A binder for this nuclear transport factor 2 family protein from Paenibacillus has a mixed surface to satisfy. Helices and strands present aromatic and other nonpolar side chains, with arginines, acids and polar loops close by. The chemical problem is to cover the greasy parts while giving a partner to each polar group that loses its water. Our binder is a nanobody, and every structure and change in binding below comes from computation, not experiment.

Target sequence: MVDVQLFLRRYNEVWNEPDAERRRRRIAELWTEEGAHYMETNAFVGHVAIEDRIRSTYERYVGTGEYIFEIDSSFNYHHDAVRLRWFMVPQSGGNVVAAGTVFILLDQYGRIQTDYQFSDAI

Starting nanobody: QVQLVESGGGLVQAGGSLRLSCAASGYTFSIYDMGWFRQAPGKEREGVAAMDLGDDILLYADSVKGRFTISRDKGKNTVYLQMDSLKPEDTATYYCAASTDPTRALVWDHWGQGTQVTVSS

Predicted starting complex, target first:
């Protein structure tokens, strides 16, 4: 039985993780070895590609001290699929500046086989 | 050197639509973000819409949300601004901008020449 609340917390934390080694370990725990992270214009397959993607986003948005990624407390889960909303907020406070949806397909062990990132209008 | 070329500006009646495009060329480095800014006479330049080309993160000014859409061509450094439900207050010179900074998002270090958008009442 997948603990979806714990999964969501760990998924959110990896995007805000400052330590490169912890980030790599958490990615290996979250995605299957052949796991894929898809966006509308790009695809990242396997732990190395996914780590490069997450590290770049962290460094450019979070590591600067400017933004942080959060997830909506509302989510949907059934049949090993998770649908969640994410948003980016200034660390200094203020309104959400970007938002989107992630659709996630899990394996029988609760690891990500495929996740699809979408950007939403706020 | 990065060269940004805007097109698609013009005169349109209120309620109408325009689509701006911006193509980036002549660069020796990666482009990480592209965006649209505008400046009306006597006003400060303001951000309109932006896209992180690697992360597909989209940002919009509150004044254009629901009316304007930024998009891109796959495999090219070309972005578009679809402007619907245009209002006279959208009248401005619209500029394309790019960020080439790999370490900090939304740092606009290259700018196009601008294209005029005029919305008549």
């Amino acid at each position: 039985m997948v603990d979806v609340q714990l999964f969501l917390r760990r998924y959110n934390e990896v995007w805000n993780e400052p330590d490169a080694e912890r980030r790599r370990r958490r990615i290996a725990e979250l995605w299957t070895e052949e796991g894929a992270h898809y966006m509308e214009t790009n695809a990242f397959v396997g732990h190395v590609a996914i780590e490069d993607r997450i590290r770049s986003t962290y460094e450019r948005y979070v590591g600067t001290g400017e933004y942080i990624f959060e997830i909506d407390s509302s989510f949907n889960y059934h049949h090993d699929a998770v649908r969640l909303r994410w948003f980016m907020v200034p660390q200094s406070g203020g309104n959400v500046v970007a938002a989107g949806t992630v659709f996630i397909l899990l394996d029988q062990y609760g690891r990500i086989q495929t996740d699809y990132q979408f950007s939403d209008a706020i | 050197q990065v060269q940004l070329v805007e097109s698609g500006g013009g005169l349109v009646q209120a309620g109408g639509s325009l689509r701006l495009s911006c193509a980036a060329s002549g660069y020796t480095f990666s482009i990480y973000d592209m965006g649209w800014f505008r400046q009306a006479p006597g006003k400060e330049r303001e951000g309109v819409a932006a896209m992180d080309l690697g992360d597909d993160i989209l940002l919009y000014a509150d004044s254009v949300k629901g009316r304007f859409t930024i998009s891109r061509d796959k495999g090219k450094n070309t972005v578009y601004l679809q402007m619907d439900s245009l209002k006279p207050e959208d009248t401005a010179t619209y500029y394309c901008a790019a960020s080439t900074d790999p370490t900090r998002a939304l740092v606009w270090d290259h700018w196009g020449q601008g294209t005029q958008v005029t919305v008549s009442s």

Residues are numbered sequentially along each chain, without an antibody numbering scheme. Swaps are always in the binder, and each mutant is compared with the parent, the best design up to that point.

## Mutant 1: Y32F+D33T+D56N+L59R

The predicted verdict on Y32F+D33T+D56N+L59R is greatly reduced binding. The mutant has no reliable pose, so we must reason from the parent. In CDR1, Y32 only grazes target R60, while D33 forms a salt bridge with it. In CDR2, D56 hydrogen-bonds to target E40, T41 and S119, and L59 rests against target V97. The swaps remove two negative charges and put a positive one at a nonpolar contact. Any of these could hurt, and we cannot separate them.

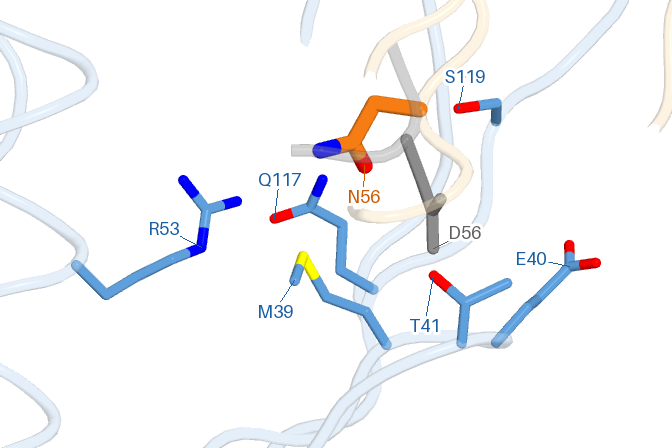
D56N laid onto the parent's pose near target M39, E40, T41 and S119, with the old side chain gray, the new one orange and target residues blue. Throughout, dashed lines are the polar contacts of just the one model drawn; the discussion ignores those that don't recur across predictions.

## Mutant 2: I57L+A105Q

Binding after I57L+A105Q is predicted to be much weaker, and the complex cannot be placed with confidence. In the parent, I57 of CDR2 lies against target Y61 and F69. A105 of CDR3 sits on target R60 and Y61, with a backbone-to-backbone hydrogen bond to R60. Leucine keeps the greasiness of isoleucine but moves the branch, and glutamine needs far more room than alanine. A poor fit at either position is plausible.

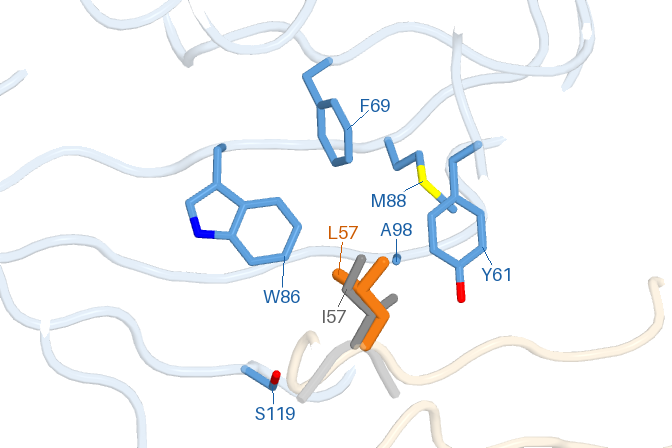
I57L among target Y61, F69, W86 and M88.

## Mutant 3: G54K+L59Y+S99F+L106G

With G54K+L59Y+S99F+L106G, the computed affinity for the target falls sharply. No dependable pose emerges. Apart from L59 on target V97, these positions contribute little direct contact in the parent. G54 brushes target M39, CDR3's L106 brushes target Y61 and Y67, and S99 has no lasting contact. The old contacts therefore explain little, although adding bulk and moving a flexible glycine from one loop to another could reshape both loops.

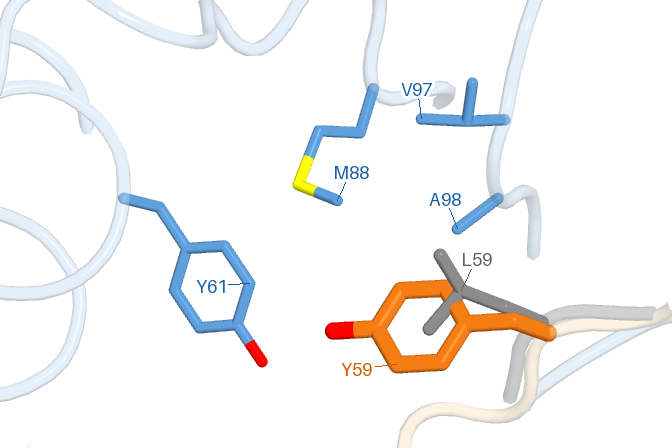
L59Y laid onto the parent's pose beside target Y61, M88, V97 and A98.

## Mutant 4: L59F+L106D

The modelled verdict on L59F+L106D is a large loss of binding, with the pose left uncertain. Phenylalanine puts a rigid ring where binder L59 meets target V97. Aspartate puts a charge where binder L106 skims the target's Y61 and Y67, and a carboxylate shielded from water without a partner is costly. Either swap might be responsible.

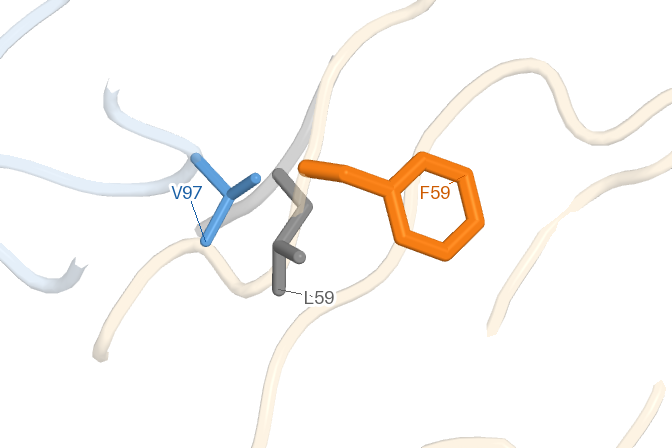
L59F laid onto the parent's pose next to target V97.

## Mutant 5: T103S

Binding after T103S is predicted to be about the same. T103, in CDR3, makes only glancing contact with target E59 and R60. Serine does likewise and also grazes target T64. The swap keeps the hydroxyl and drops a methyl group that apparently does little at this edge of the interface. The parent stays unchanged.

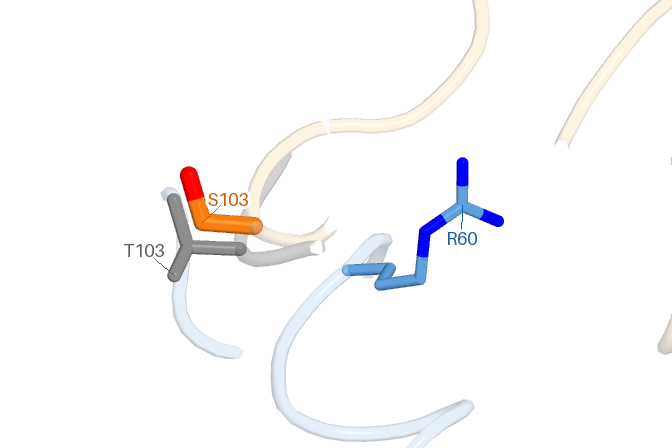
T103S beside target R60.

## Mutant 6: D52F+A105E

With D52F+A105E, predicted affinity falls steeply, and no trustworthy pose is found. The parent's D52, in CDR2, forms a salt bridge with target R60 and both touches and hydrogen-bonds to target Y61. Phenylalanine can supply neither polar interaction. Meanwhile, glutamate brings length and charge to the spot where binder A105 lies against those same residues. Both swaps disturb one patch, so we cannot apportion the loss.

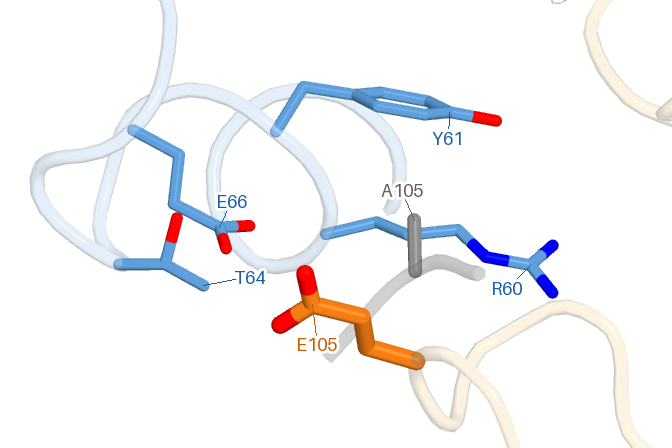
A105E near target R60, Y61, T64 and E66.

## Mutant 7: G54E+D55S

The predicted verdict on G54E+D55S is improved binding. In CDR2, G54 merely brushes target M39, whereas the new E54 hydrogen-bonds to target S56. Binder D55 lies against target R53 and T57, with a salt bridge to the first and a hydrogen bond to the second. S55 gives these up and keeps only the backbone hydrogen bond to target Q117.

The contacts alone do not explain the gain. Perhaps the acid pays less for leaving water at position 54 than at 55, but neither swap is tested alone. The lesson is that a design can lose a salt bridge and still come out ahead. Both swaps are carried forward.

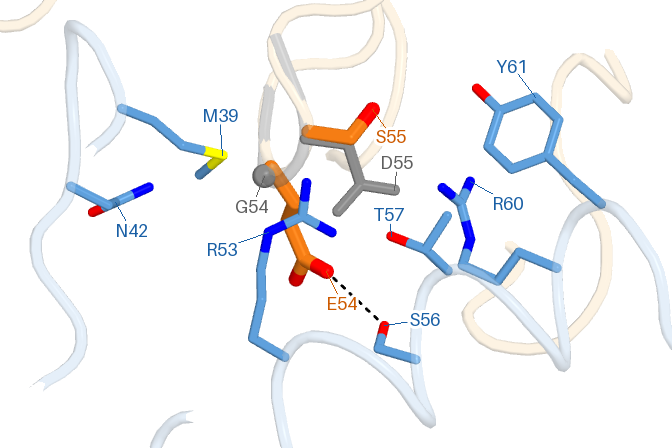
G54E+D55S near target M39, R53, S56 and T57.

## Mutant 8: L106N

Binding after L106N is computed to be weaker. The parent's L106 lightly touches target R60, Y61 and Y67, while asparagine makes no lasting contact. Other contacts go too: binder Y32 no longer rests on target R60, D101 loses its backbone hydrogen bond to that arginine, and R104 lifts off target T64. A new hydrogen bond from framework K65 to the backbone of target V96 does not compensate. This single swap suggests that a bulky side chain at 106 helps seat the surrounding loops. We keep the leucine.

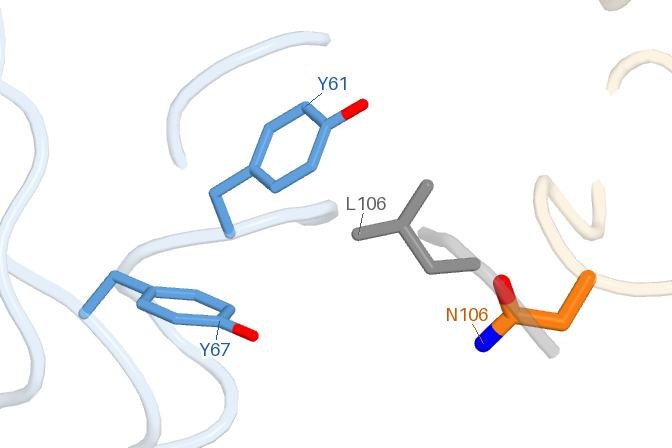
L106N beside target Y61 and Y67.

## Mutant 9: Y32E+I57K+D101T+P102R

With Y32E+I57K+D101T+P102R, modelled affinity drops a long way, and the binder has no convincing placement. In the parent, I57 now nestles among target Y61, F69, W86 and M88, a poor environment for a lysine's charge. The other swaps all border target R60, which binder Y32 leans on, D101 hydrogen-bonds through the backbone and P102 grazes. Burying lysine is an obvious suspect, but the changes around R60 could matter as much.

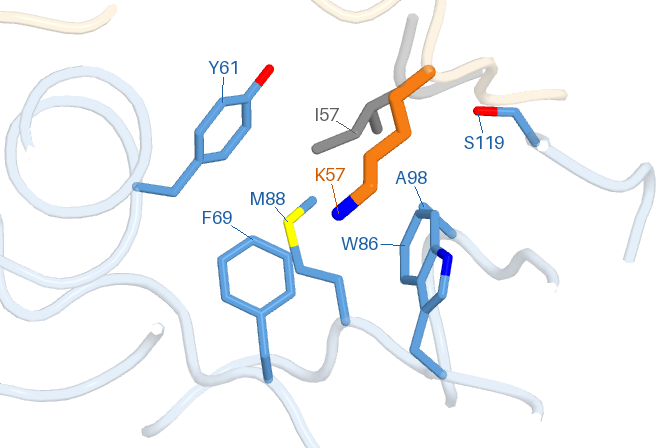
I57K laid onto the parent's pose among target Y61, F69, W86 and M88.

## Mutant 10: D52G+I57Y

The computed verdict on D52G+I57Y is much poorer binding, again without a credible pose. Glycine removes the carboxylate through which binder D52 engages target R60 and Y61. Tyrosine asks the nonpolar cluster around binder I57 to accept a larger ring and a hydroxyl. Lost polar bonds and crowding are both reasonable explanations.

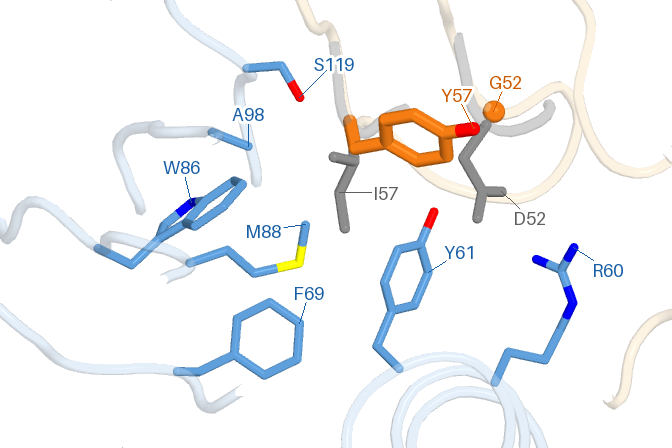
D52G+I57Y laid onto the parent's pose near target R60, Y61, F69, W86 and M88.

## Mutant 11: D56E

Binding after D56E is predicted to be stronger. The parent's D56 hydrogen-bonds to target T41 and the backbone of target E40, and through its own backbone to target S119. E56 keeps these bonds, adds others to the backbone of target T41 and to both backbone and side chain of target N42, and lies against target M39, E40 and T41. Binder L53 also gains a backbone hydrogen bond to target N42.

The extra methylene probably lets the carboxylate settle further into this loop, where backbone NH groups make good partners for an anion. That seems to outweigh the nearby like charge of target E40. Here the credit belongs to one swap, and it joins the parent.

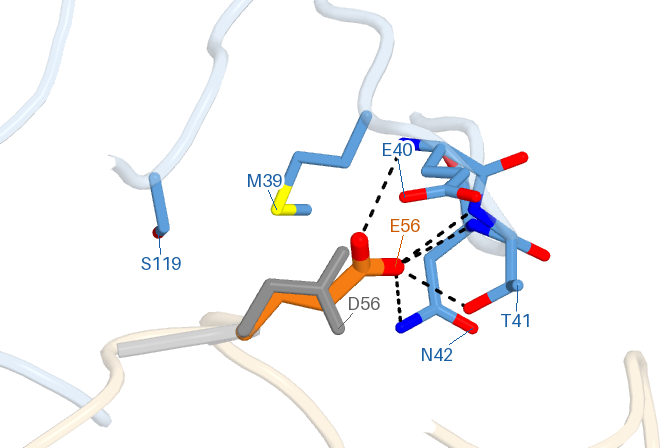
D56E at target M39, E40, T41, N42 and S119.

## Mutant 12: E56R+D101L

With E56R+D101L, expected affinity falls heavily, and the pose is unresolved. Arginine might look like a partner for target E40, but it cannot accept hydrogen bonds from the target's E40 to N42 loop as binder E56 does. Leucine could in principle retain binder D101's backbone bond to target R60, though it changes the character of CDR3. The charge reversal is the likelier cause, but it is not isolated.

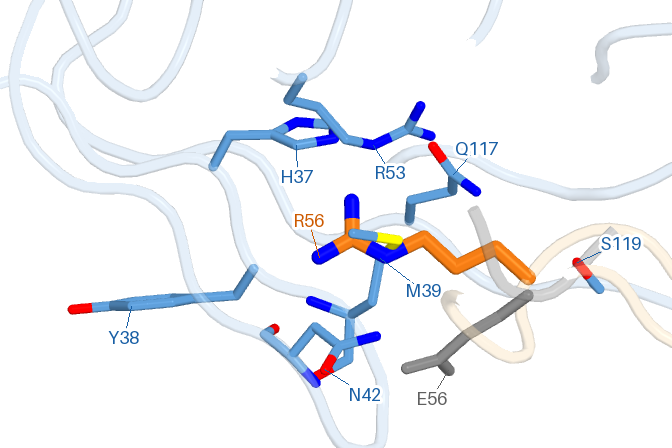
E56R laid onto the parent's pose near target M39, N42, R53, Q117 and S119.

## Mutant 13: Y32H+E54P+L58S+L59I

The predicted verdict on Y32H+E54P+L58S+L59I is strongly reduced binding. H32 still rests on target R60. P54 keeps the backbone hydrogen bond that E54 makes to target N42 but loses the bond to target S56. Where L58 lies against target S119, S58 only skims it and target V97 and A98. I59 contacts target M88 instead of V97.

Elsewhere, binder I57 loses target Y61 and M88, and framework Y60 loses target A121. Together, the swaps appear to loosen CDR2's nonpolar packing, even at a residue that is left unchanged.

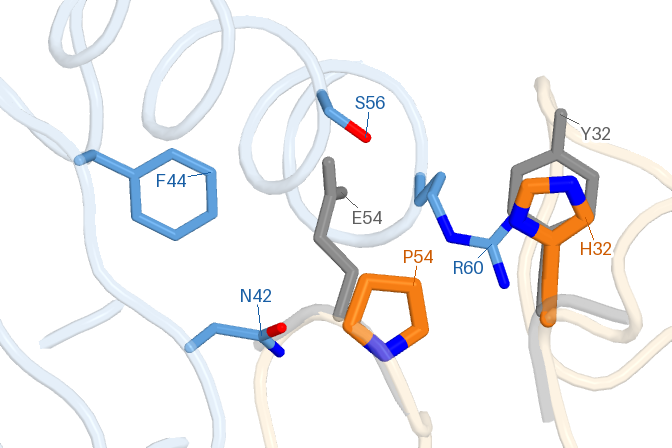
Y32H+E54P with target N42, F44, S56 and R60.

## Mutant 14: D101N+P102S+T103K+L106Y

Binding after D101N+P102S+T103K+L106Y is modelled as stronger. The first three CDR3 swaps leave their contacts much as they were. N101 keeps the backbone hydrogen bond to target R60, S102 grazes that residue, and K103 grazes target E59, R60 and T64.

The visible change is at 106, where leucine's light touch gives way to a tyrosine that presses against target Y61 and hydrogen-bonds to it. This fits the idea that the position favors bulk, although the other swaps may share the credit. All four are carried forward.

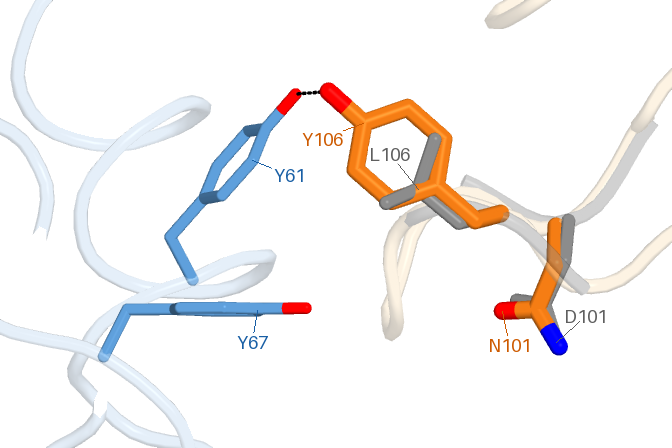
D101N+L106Y with target Y61 and Y67.

## Mutant 15: R104T+A105E

With R104T+A105E, predicted affinity falls markedly. The parent's R104 lies on target T64 and forms a salt bridge with target E66, whereas T104 touches target E59 instead. E105 still makes a backbone hydrogen bond to target R60 but lacks alanine's close fit against R60 and Y61.

The binder seems to shift. Its Y32 loses target R60, D52 no longer rests on target Y61, and E54 exchanges its bond to target S56 for contact with target F44. Binder S102 gains a backbone bond to target R60, but K103 ends up near the like charge of target R55. Either swap could drive the rearrangement, and neither is kept.

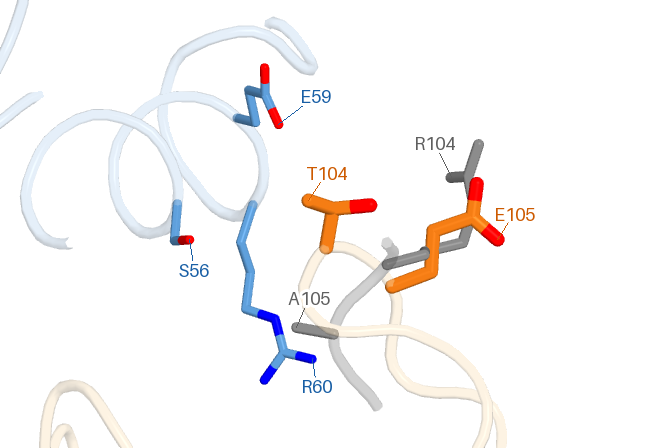
R104T+A105E near target S56, E59 and R60, with the parent laid onto the mutant's pose.

## The resulting design

The best design overall is mutant 14, which carries G54E+D55S+D56E+D101N+P102S+T103K+L106Y. It is predicted to bind far better than the starting nanobody, and its modelled interface is confident.

Final nanobody: QVQLVESGGGLVQAGGSLRLSCAASGYTFSIYDMGWFRQAPGKEREGVAAMDLESEILLYADSVKGRFTISRDKGKNTVYLQMDSLKPEDTATYYCAASTNSKRAYVWDHWGQGTQVTVSS

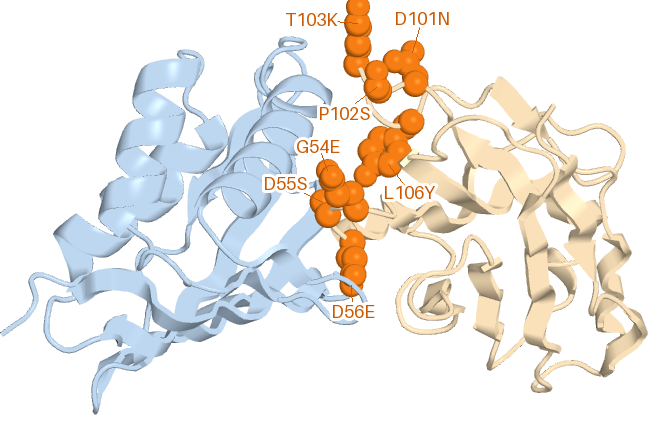
The final complex, with the target pale blue, the binder pale orange and side chains that differ from the start as orange spheres.

## What this target wants

The predictions favor a binder that surrounds target R60 and Y61. That means acids at binder positions 33 and 52, a ring at 32, a small alanine at 105 and a bulky residue at 106, with tyrosine in the best design. Arginine at binder position 104 extends this patch to target E66, while position 103 tolerates some variety.

In CDR2, the clearest preference is glutamate over aspartate at 56, reaching into the target's E40 to N42 loop. Glutamate at 54 with serine at 55 is favored as a pair. Isoleucine at 57 suits the target's Y61, F69 and M88, and the leucines at 58 and 59 are best retained.

The predictions argue against a small polar residue at binder position 106. They also discourage removing the acids at 33, 52 or 56, replacing I57 or R104, and enlarging A105, although those warnings come from combined swaps and are less certain for any one position.